How does a small protein grip a surface where oily aromatic rings lie among charged and polar groups? It must cover the rings while finding partners for the polar atoms it shields from water. That is the problem posed by this site on a SnoaL-like domain-containing protein from Sordariomycetes.

Target: MSEIQLNSNSVSLGDWVDELFKKIFFQPDDALSKEVFTEYIAPDLLVRYNHSRFTYDQFLDAITQGRMKDSMSIQSNDEIQAWDAPDGSGAGCVAHMSLFTLTDKQTNQAVKSSSLILANVQVRDGKRVLAELTEIAK

Starting minibinder, 72 residues: QSFPLRVMNGAEKLAKEYAKENGLKKVTLEVALKYLQENPKKVAPGDSEDAVRAYLSSPAMRFQLDRFLAAL

Folding the sequences together gives this model.
């Protein structure tokens, strides 16, 4: 029953990315979401989301504004594949598929969505950061 | 509710109505964004049309609408 620590380079990449997304997207505390984003997302982040591209600032802004409208809850999250960098640093890549629900905070209407992600995790100054994210969402 | 919420809510409502009228598979993100840009008063009637158009062009609006249309 270990708690996943984002400052750990020894927890599996899949678990690390799951905890990162949990704190940014799948919990109600906006300040925590922003703190985790600022700490663990690389400032030079590149996001591809379907046919769209976002920089760090654009992605942070989209998350901040989206959290004003919806809450997100996870139903399932399945790791597809992980590749650990051979240098043993904790860097690598992981792909997973998640099912989640967006609930409109005003109307309480809920819709279900799915997301396939590919996360590129680098180690900078001894700390894991998300450096690249590709997402197919529907 | 705040200006971003008014635009996001109006955009989703109008895009859903447009998709029902024109076939859900035919209304992609770019088609929806074009329709919304052409109809800012329908999106957020109490707000400046220029302000609404500017927000509709924002990455935040694009992200939110893409998620919304994907979930339809």

All structures and outcomes here are computed, not measured. Each trial makes substitutions in the incumbent, the best binder so far.

## Trial 1

Q: What do F63Y and Q64K do in helix 4?

A: The pair ranks higher and is kept. Tyr63 retains the ring's contacts with target Tyr49, Phe54, Phe59 and Ala62, and its backbone gains a hydrogen bond to Tyr49. Lys64 turns a hydrogen bond with target Asp70 into a salt bridge. Either could explain the gain.

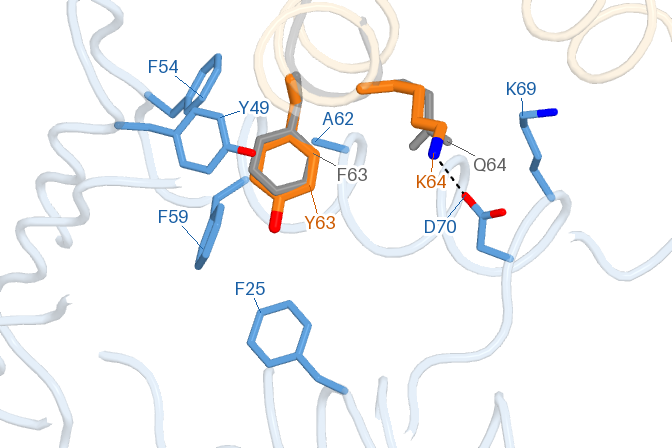
F63Y and Q64K near target Tyr49, Phe54 and Asp70, with old side chains gray, new ones orange and target residues blue. Only one of the repeated predictions is pictured each time, with dashes for its possible hydrogen bonds; a bond that most other predictions lack is treated as absent in the text.

## Trial 2

Q: How do L5M in helix 1 and R62K in helix 4 fare?

A: They come out far behind in the prediction, with no reliable placement. Leu5 had nestled against target Met68 and Lys69, while Arg62 hydrogen-bonded to target Ser52. Leucine's branched shape or arginine's broad bonding tip may be hard to replace.

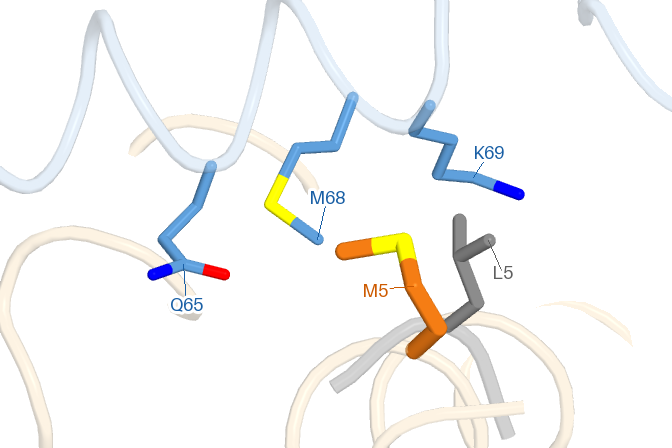
L5M beside target Gln65, Met68 and Lys69.

## Trial 3

Q: What about Q1E at the N terminus, with K64N in helix 4?

A: This design is more likely to bind, by the model, and becomes the incumbent. Glu1 keeps the hydrogen bond to target Gln106. Asn64 trades the salt bridge for a hydrogen bond to the backbone of target Ala62, which may suit a short amide.

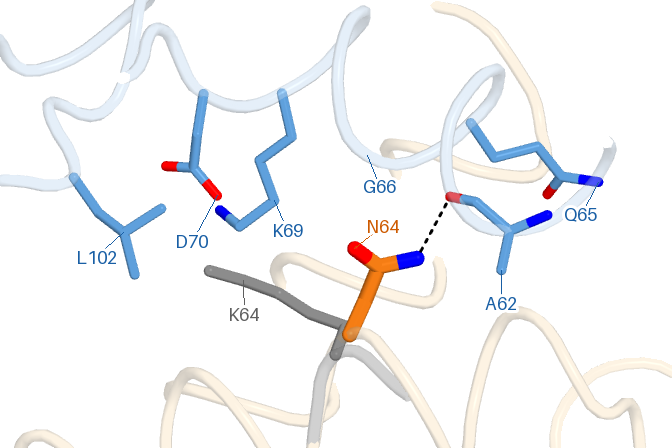
K64N among target Ala62, Lys69 and Asp70.

## Trial 4

Q: What follows from two new acids, N9D in helix 1 and A70E in helix 4?

A: The variant ranks far lower, and its position is uncertain. Asn9 had hydrogen-bonded to target Lys69 and Gln106, and Ala70 touched target Lys138. Nearby lysines apparently do not guarantee that acids fit.

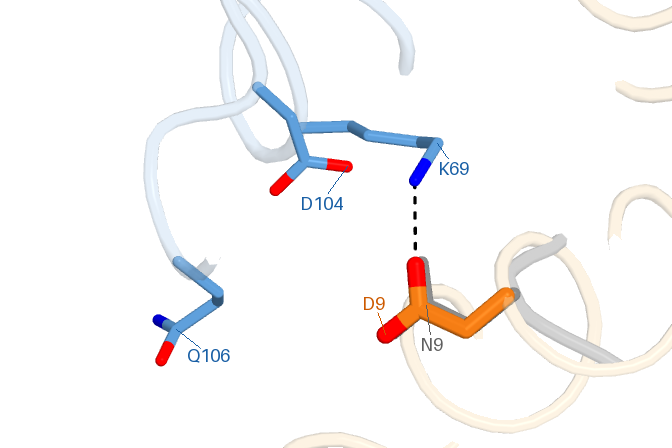
N9D near target Lys69, Asp104 and Gln106.

## Trial 5

Q: What if P4S removes a proline from helix 1 and K42P adds one to a loop?

A: Binding becomes far less likely, by the model, which finds no convincing arrangement. Pro4 had rested on target Met68, while Lys42 made no lasting contact. Lost packing or a strained loop could be responsible.

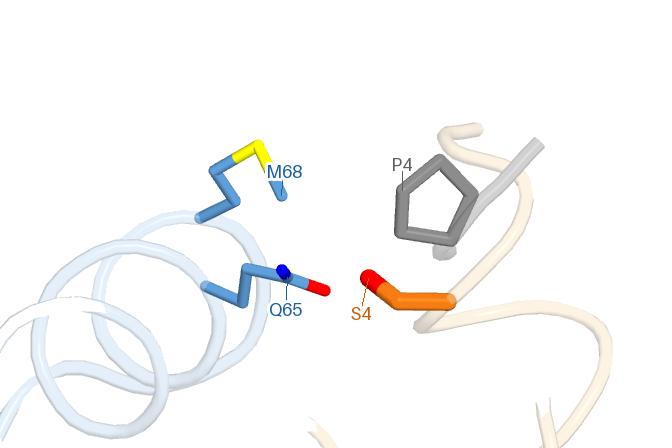
P4S overlaid on the earlier pose, near target Gln65 and Met68.

## Trial 6

Q: How does M8W alone affect helix 1?

A: It is predicted to destabilize the complex greatly. Met8 lay against target Gln65 and Lys69, whereas Trp8 reaches only Lys69. A rigid indole probably fits less well than a flexible chain.

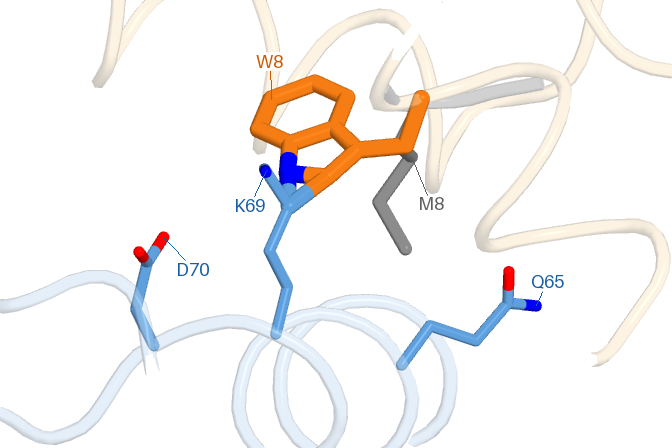
M8W beside target Gln65, Lys69 and Asp70.

## Trial 7

Q: Where do E1N at the N terminus and A60S in helix 4 leave the design?

A: It ranks far lower, without a dependable pose. Glu1 had bonded to target Gln106, and Ala60 sat against target Ala62. A hydroxyl may be unwelcome at that small nonpolar contact, though neither substitution is isolated.

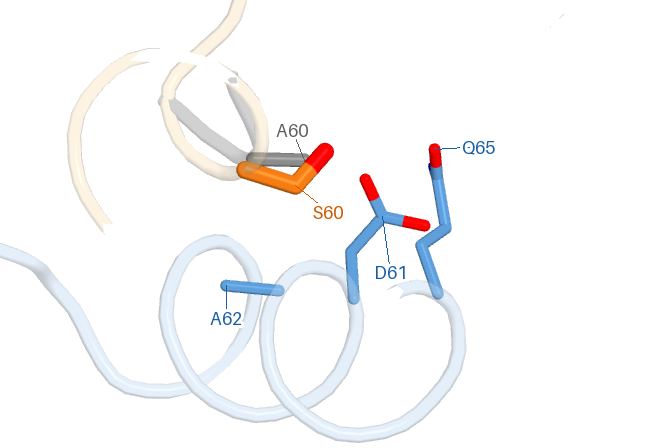
A60S overlaid on the earlier pose, near target Asp61, Ala62 and Gln65.

## Trial 8

Q: What do P59N and A70Y do at opposite ends of helix 4?

A: The pair falls far behind in the prediction and cannot be placed with confidence. Pro59 had met target Phe54 and Gln58, and Ala70 target Lys138. Losing proline's ring or crowding the helix's other end might explain it.

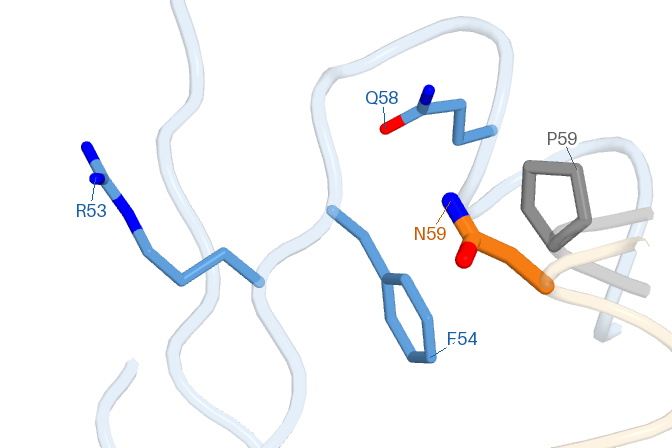
P59N near target Arg53, Phe54 and Gln58.

## Trial 9

Q: How does helix 1 take P4M with E12D?

A: The variant is much less likely to bind, by the model, and its docking is unresolved. Methionine replaces the proline touching target Met68, and aspartate shortens the acid paired with target Lys69. This trial cannot separate their effects.

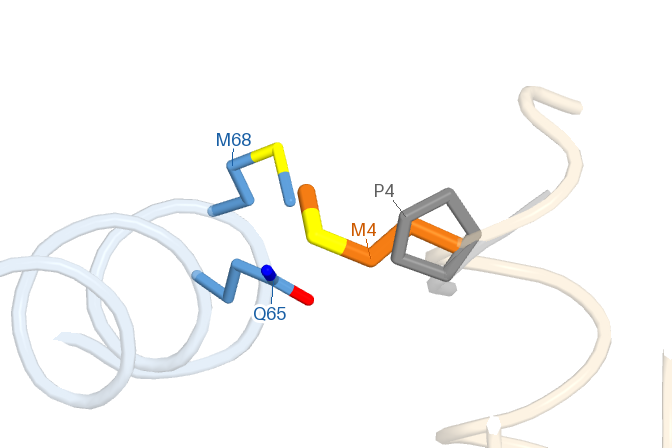
P4M overlaid on the earlier pose, beside target Gln65 and Met68.

## Trial 10

Q: What comes of N64Y and D66P within helix 4?

A: They are predicted to destabilize the complex severely. Tyr64 loses the bond to target Ala62's backbone and only grazes target Asp70. Pro66 gives up aspartate's contacts with target Tyr49 and Asn50 and, lacking a backbone NH, may disrupt the helix.

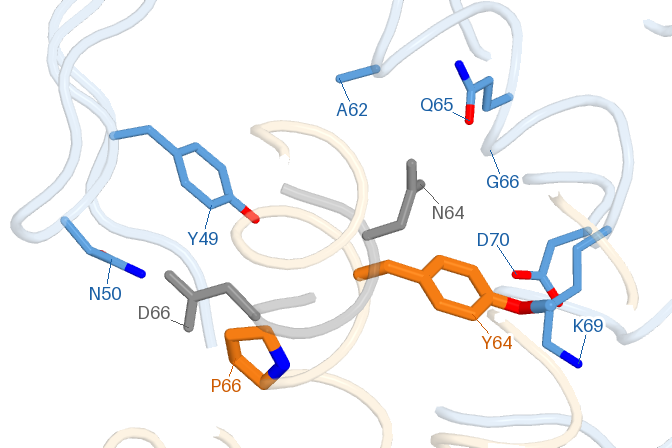
N64Y and D66P near target Tyr49, Asn50, Ala62 and Asp70.

## Trial 11

Q: What does F68Y, one added hydroxyl in helix 4, change?

A: It comes out ahead in the prediction and is carried forward. Phe68 had no consistent partner, but Tyr68 leans on target Lys69 and hydrogen-bonds to target Asp70, which also gains a salt bridge from binder Arg67. Satisfying that carboxylate is the likely benefit.

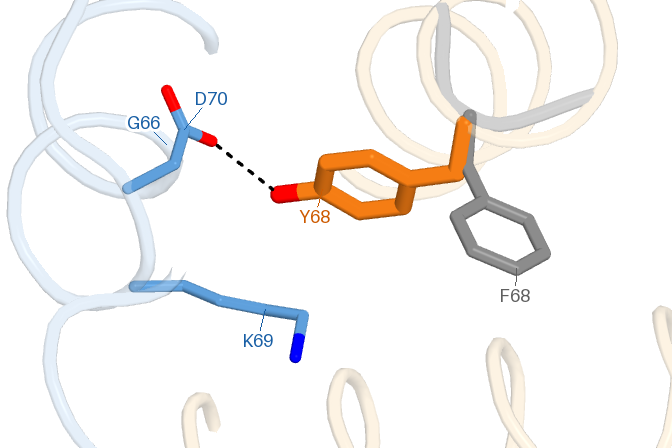
F68Y beside target Gly66, Lys69 and Asp70.

## Trial 12

Q: And R67M, next door in helix 4?

A: It ranks lower. Met67 keeps contact with target Tyr49 and adds target Leu102, but cannot form the salt bridge to Asp70. Extra nonpolar contact seems not to repay the lost charge pair.

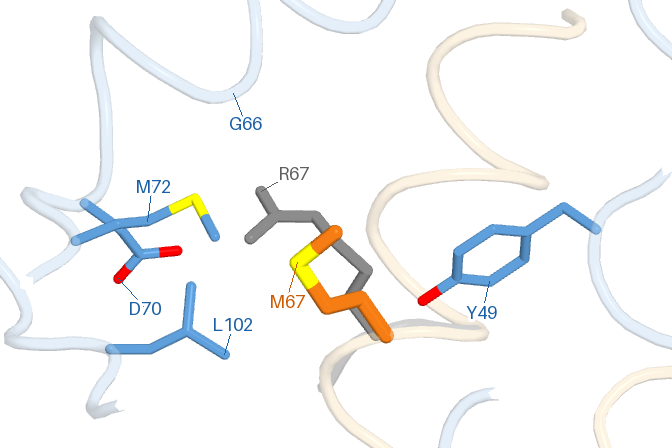
R67M among target Tyr49, Asp70 and Leu102.

## Trial 13

Q: What happens with N9Y in helix 1 and R62Q in helix 4?

A: The prediction puts them far behind. Tyr9 exchanges hydrogen bonds to target Lys69 and Gln106 for one to Asp104, and Gln62 lets go of target Ser52 and Phe54. Binder Arg67 and Tyr68 also lose their bonds to target Asp70, perhaps compounding the cost.

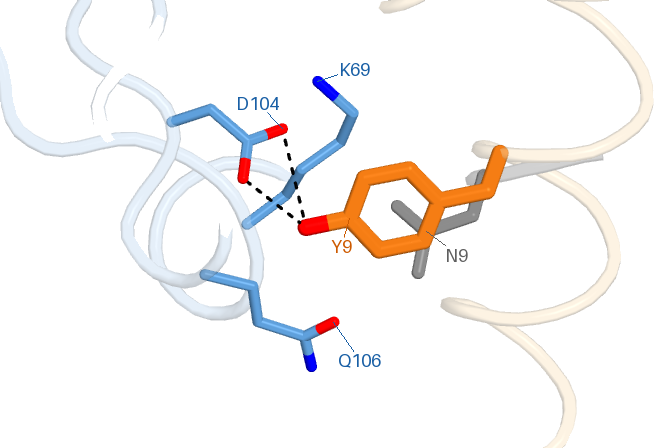
N9Y near target Lys69, Asp104 and Gln106.

## Trial 14

Q: How do two aromatics, R67F and A71Y, fare late in helix 4?

A: They rank far lower, and the binder shifts. Both new residues meet target Arg53, abandoning target Tyr49, Asp70 and Val111, while helix 1 loses packing too. The rings may not fit the earlier arrangement.

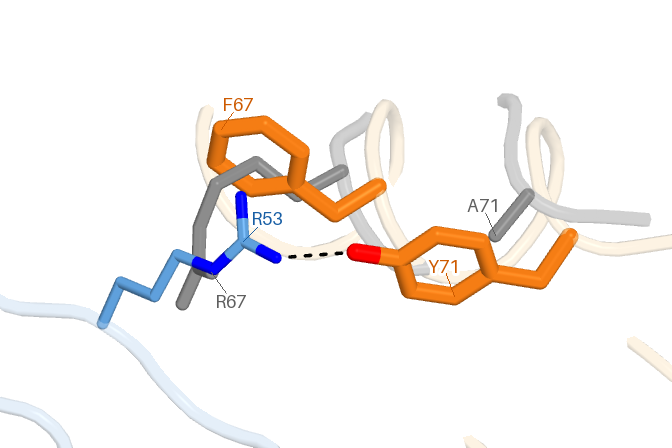
R67F and A71Y near target Arg53, with the old binder overlaid on the new pose.

## Trial 15

Q: What does a charge do in helix 1, as M8E?

A: It makes binding far less likely, by the model, leaving no trustworthy pose. Met8 had lain along target Gln65 and Lys69. That contact probably depends on their hydrocarbon stems, which a carboxylate suits poorly.

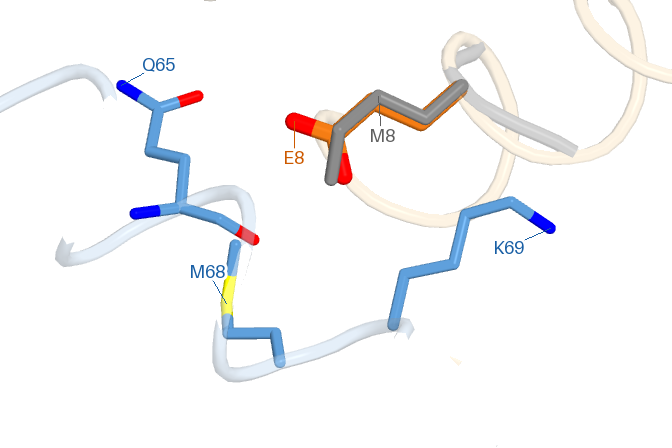
M8E overlaid on the earlier pose, near target Gln65, Met68 and Lys69.

## Trial 16

Q: What about M8N in helix 1 with N64W in helix 4?

A: The pair is predicted to destabilize the complex sharply. Trp64 keeps the bond to target Ala62's backbone and adds packing that reaches target Gly66, Met72 and Leu102. Asn8, however, scarcely brushes methionine's former partners. Losing Met8 is a plausible cause, given the other substitutions there.

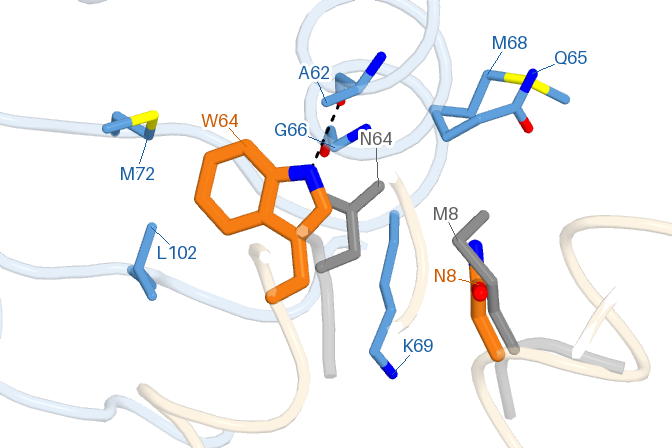
N64W and M8N among target Ala62, Gln65, Lys69, Met72 and Leu102.

## Trial 17

Q: How does helix 1 take P4N with E12D?

A: This pair is predicted to stabilize the complex and joins the incumbent. Asn4 hydrogen-bonds to target Gln65, replacing proline's contact with target Met68. Asp12 preserves the salt bridge to target Lys69 and remains near the like charge of target Asp104. Since trial 9 shared E12D, position 4 may make the difference, although the binder has also gained Tyr68.

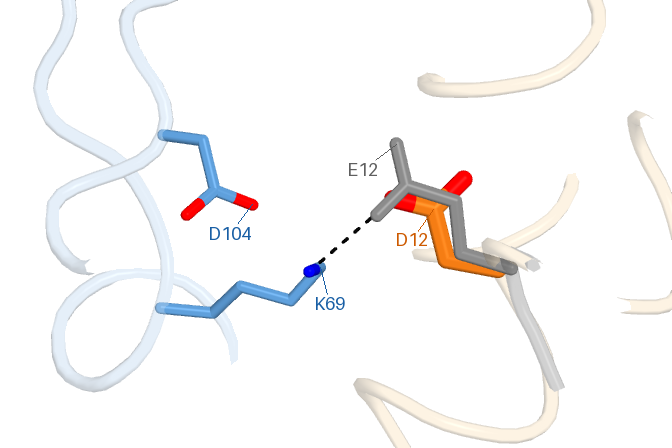
E12D beside target Lys69 and Asp104.

## Trial 18

Q: What do G46D in a loop and E49D in helix 3 do?

A: The design ranks about level, so the incumbent stays. Neither position holds a contact with the target before or after, which probably explains the tie.

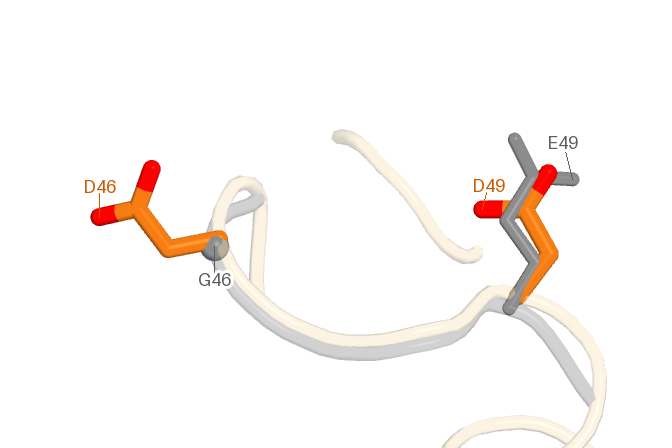
G46D and E49D, with no target residue close enough to draw.

## Trial 19

Q: What results from R62D and Y63N in helix 4?

A: They come out far behind in the prediction, with no credible placement. Arg62 had engaged target Ser52 and Phe54, and Tyr63 covered the target's aromatic cluster. Reversing the charge and removing the ring plausibly dismantle this anchor.

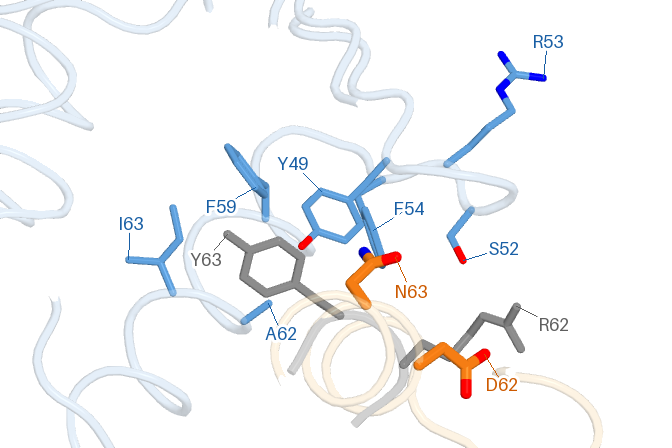
Y63N and R62D overlaid on the earlier pose, near target Tyr49, Ser52, Phe54 and Phe59.

## What this target wants

The best design, from trial 17, carries Q1E, P4N, E12D, F63Y, Q64N and F68Y. It ranks far higher than the start, with a confidently predicted interface.

Final sequence: ESFNLRVMNGADKLAKEYAKENGLKKVTLEVALKYLQENPKKVAPGDSEDAVRAYLSSPAMRYNLDRYLAAL

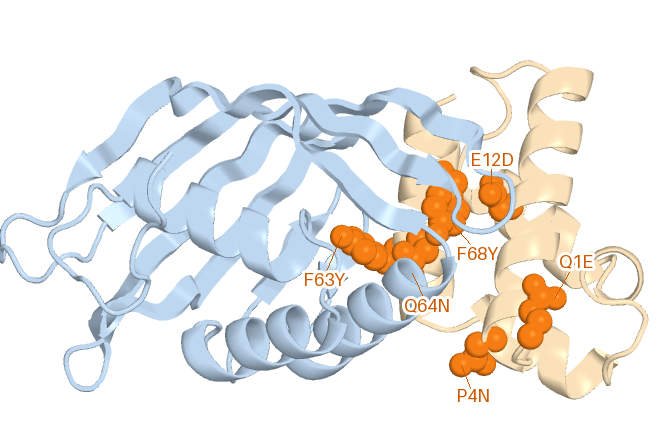
The final complex, with the target pale blue, the binder pale orange and side chains that differ from the start as orange spheres.

The predictions favor an interface carried by helices 1 and 4. In helix 4, they favor an aromatic ring at 63 against target Tyr49, Phe54 and Phe59, flanked by Arg62 and Asn64 as hydrogen-bond donors. Arg67 and Tyr68 both engage target Asp70, and each has support from a single substitution. Compact residues at 59, 60, 70 and 71, and Asp66, are supported only by paired changes.

In helix 1, the favored design surrounds target Lys69 with nonpolar Leu5 and Met8, an amide at 9 and an acid at 12, while Asn4 bonds to target Gln65. The predictions argue against a bulky ring or an acid at 8 and against removing the charge at 67. Less directly, they disfavor replacing Arg62, putting proline in the middle of helix 4 or crowding its end.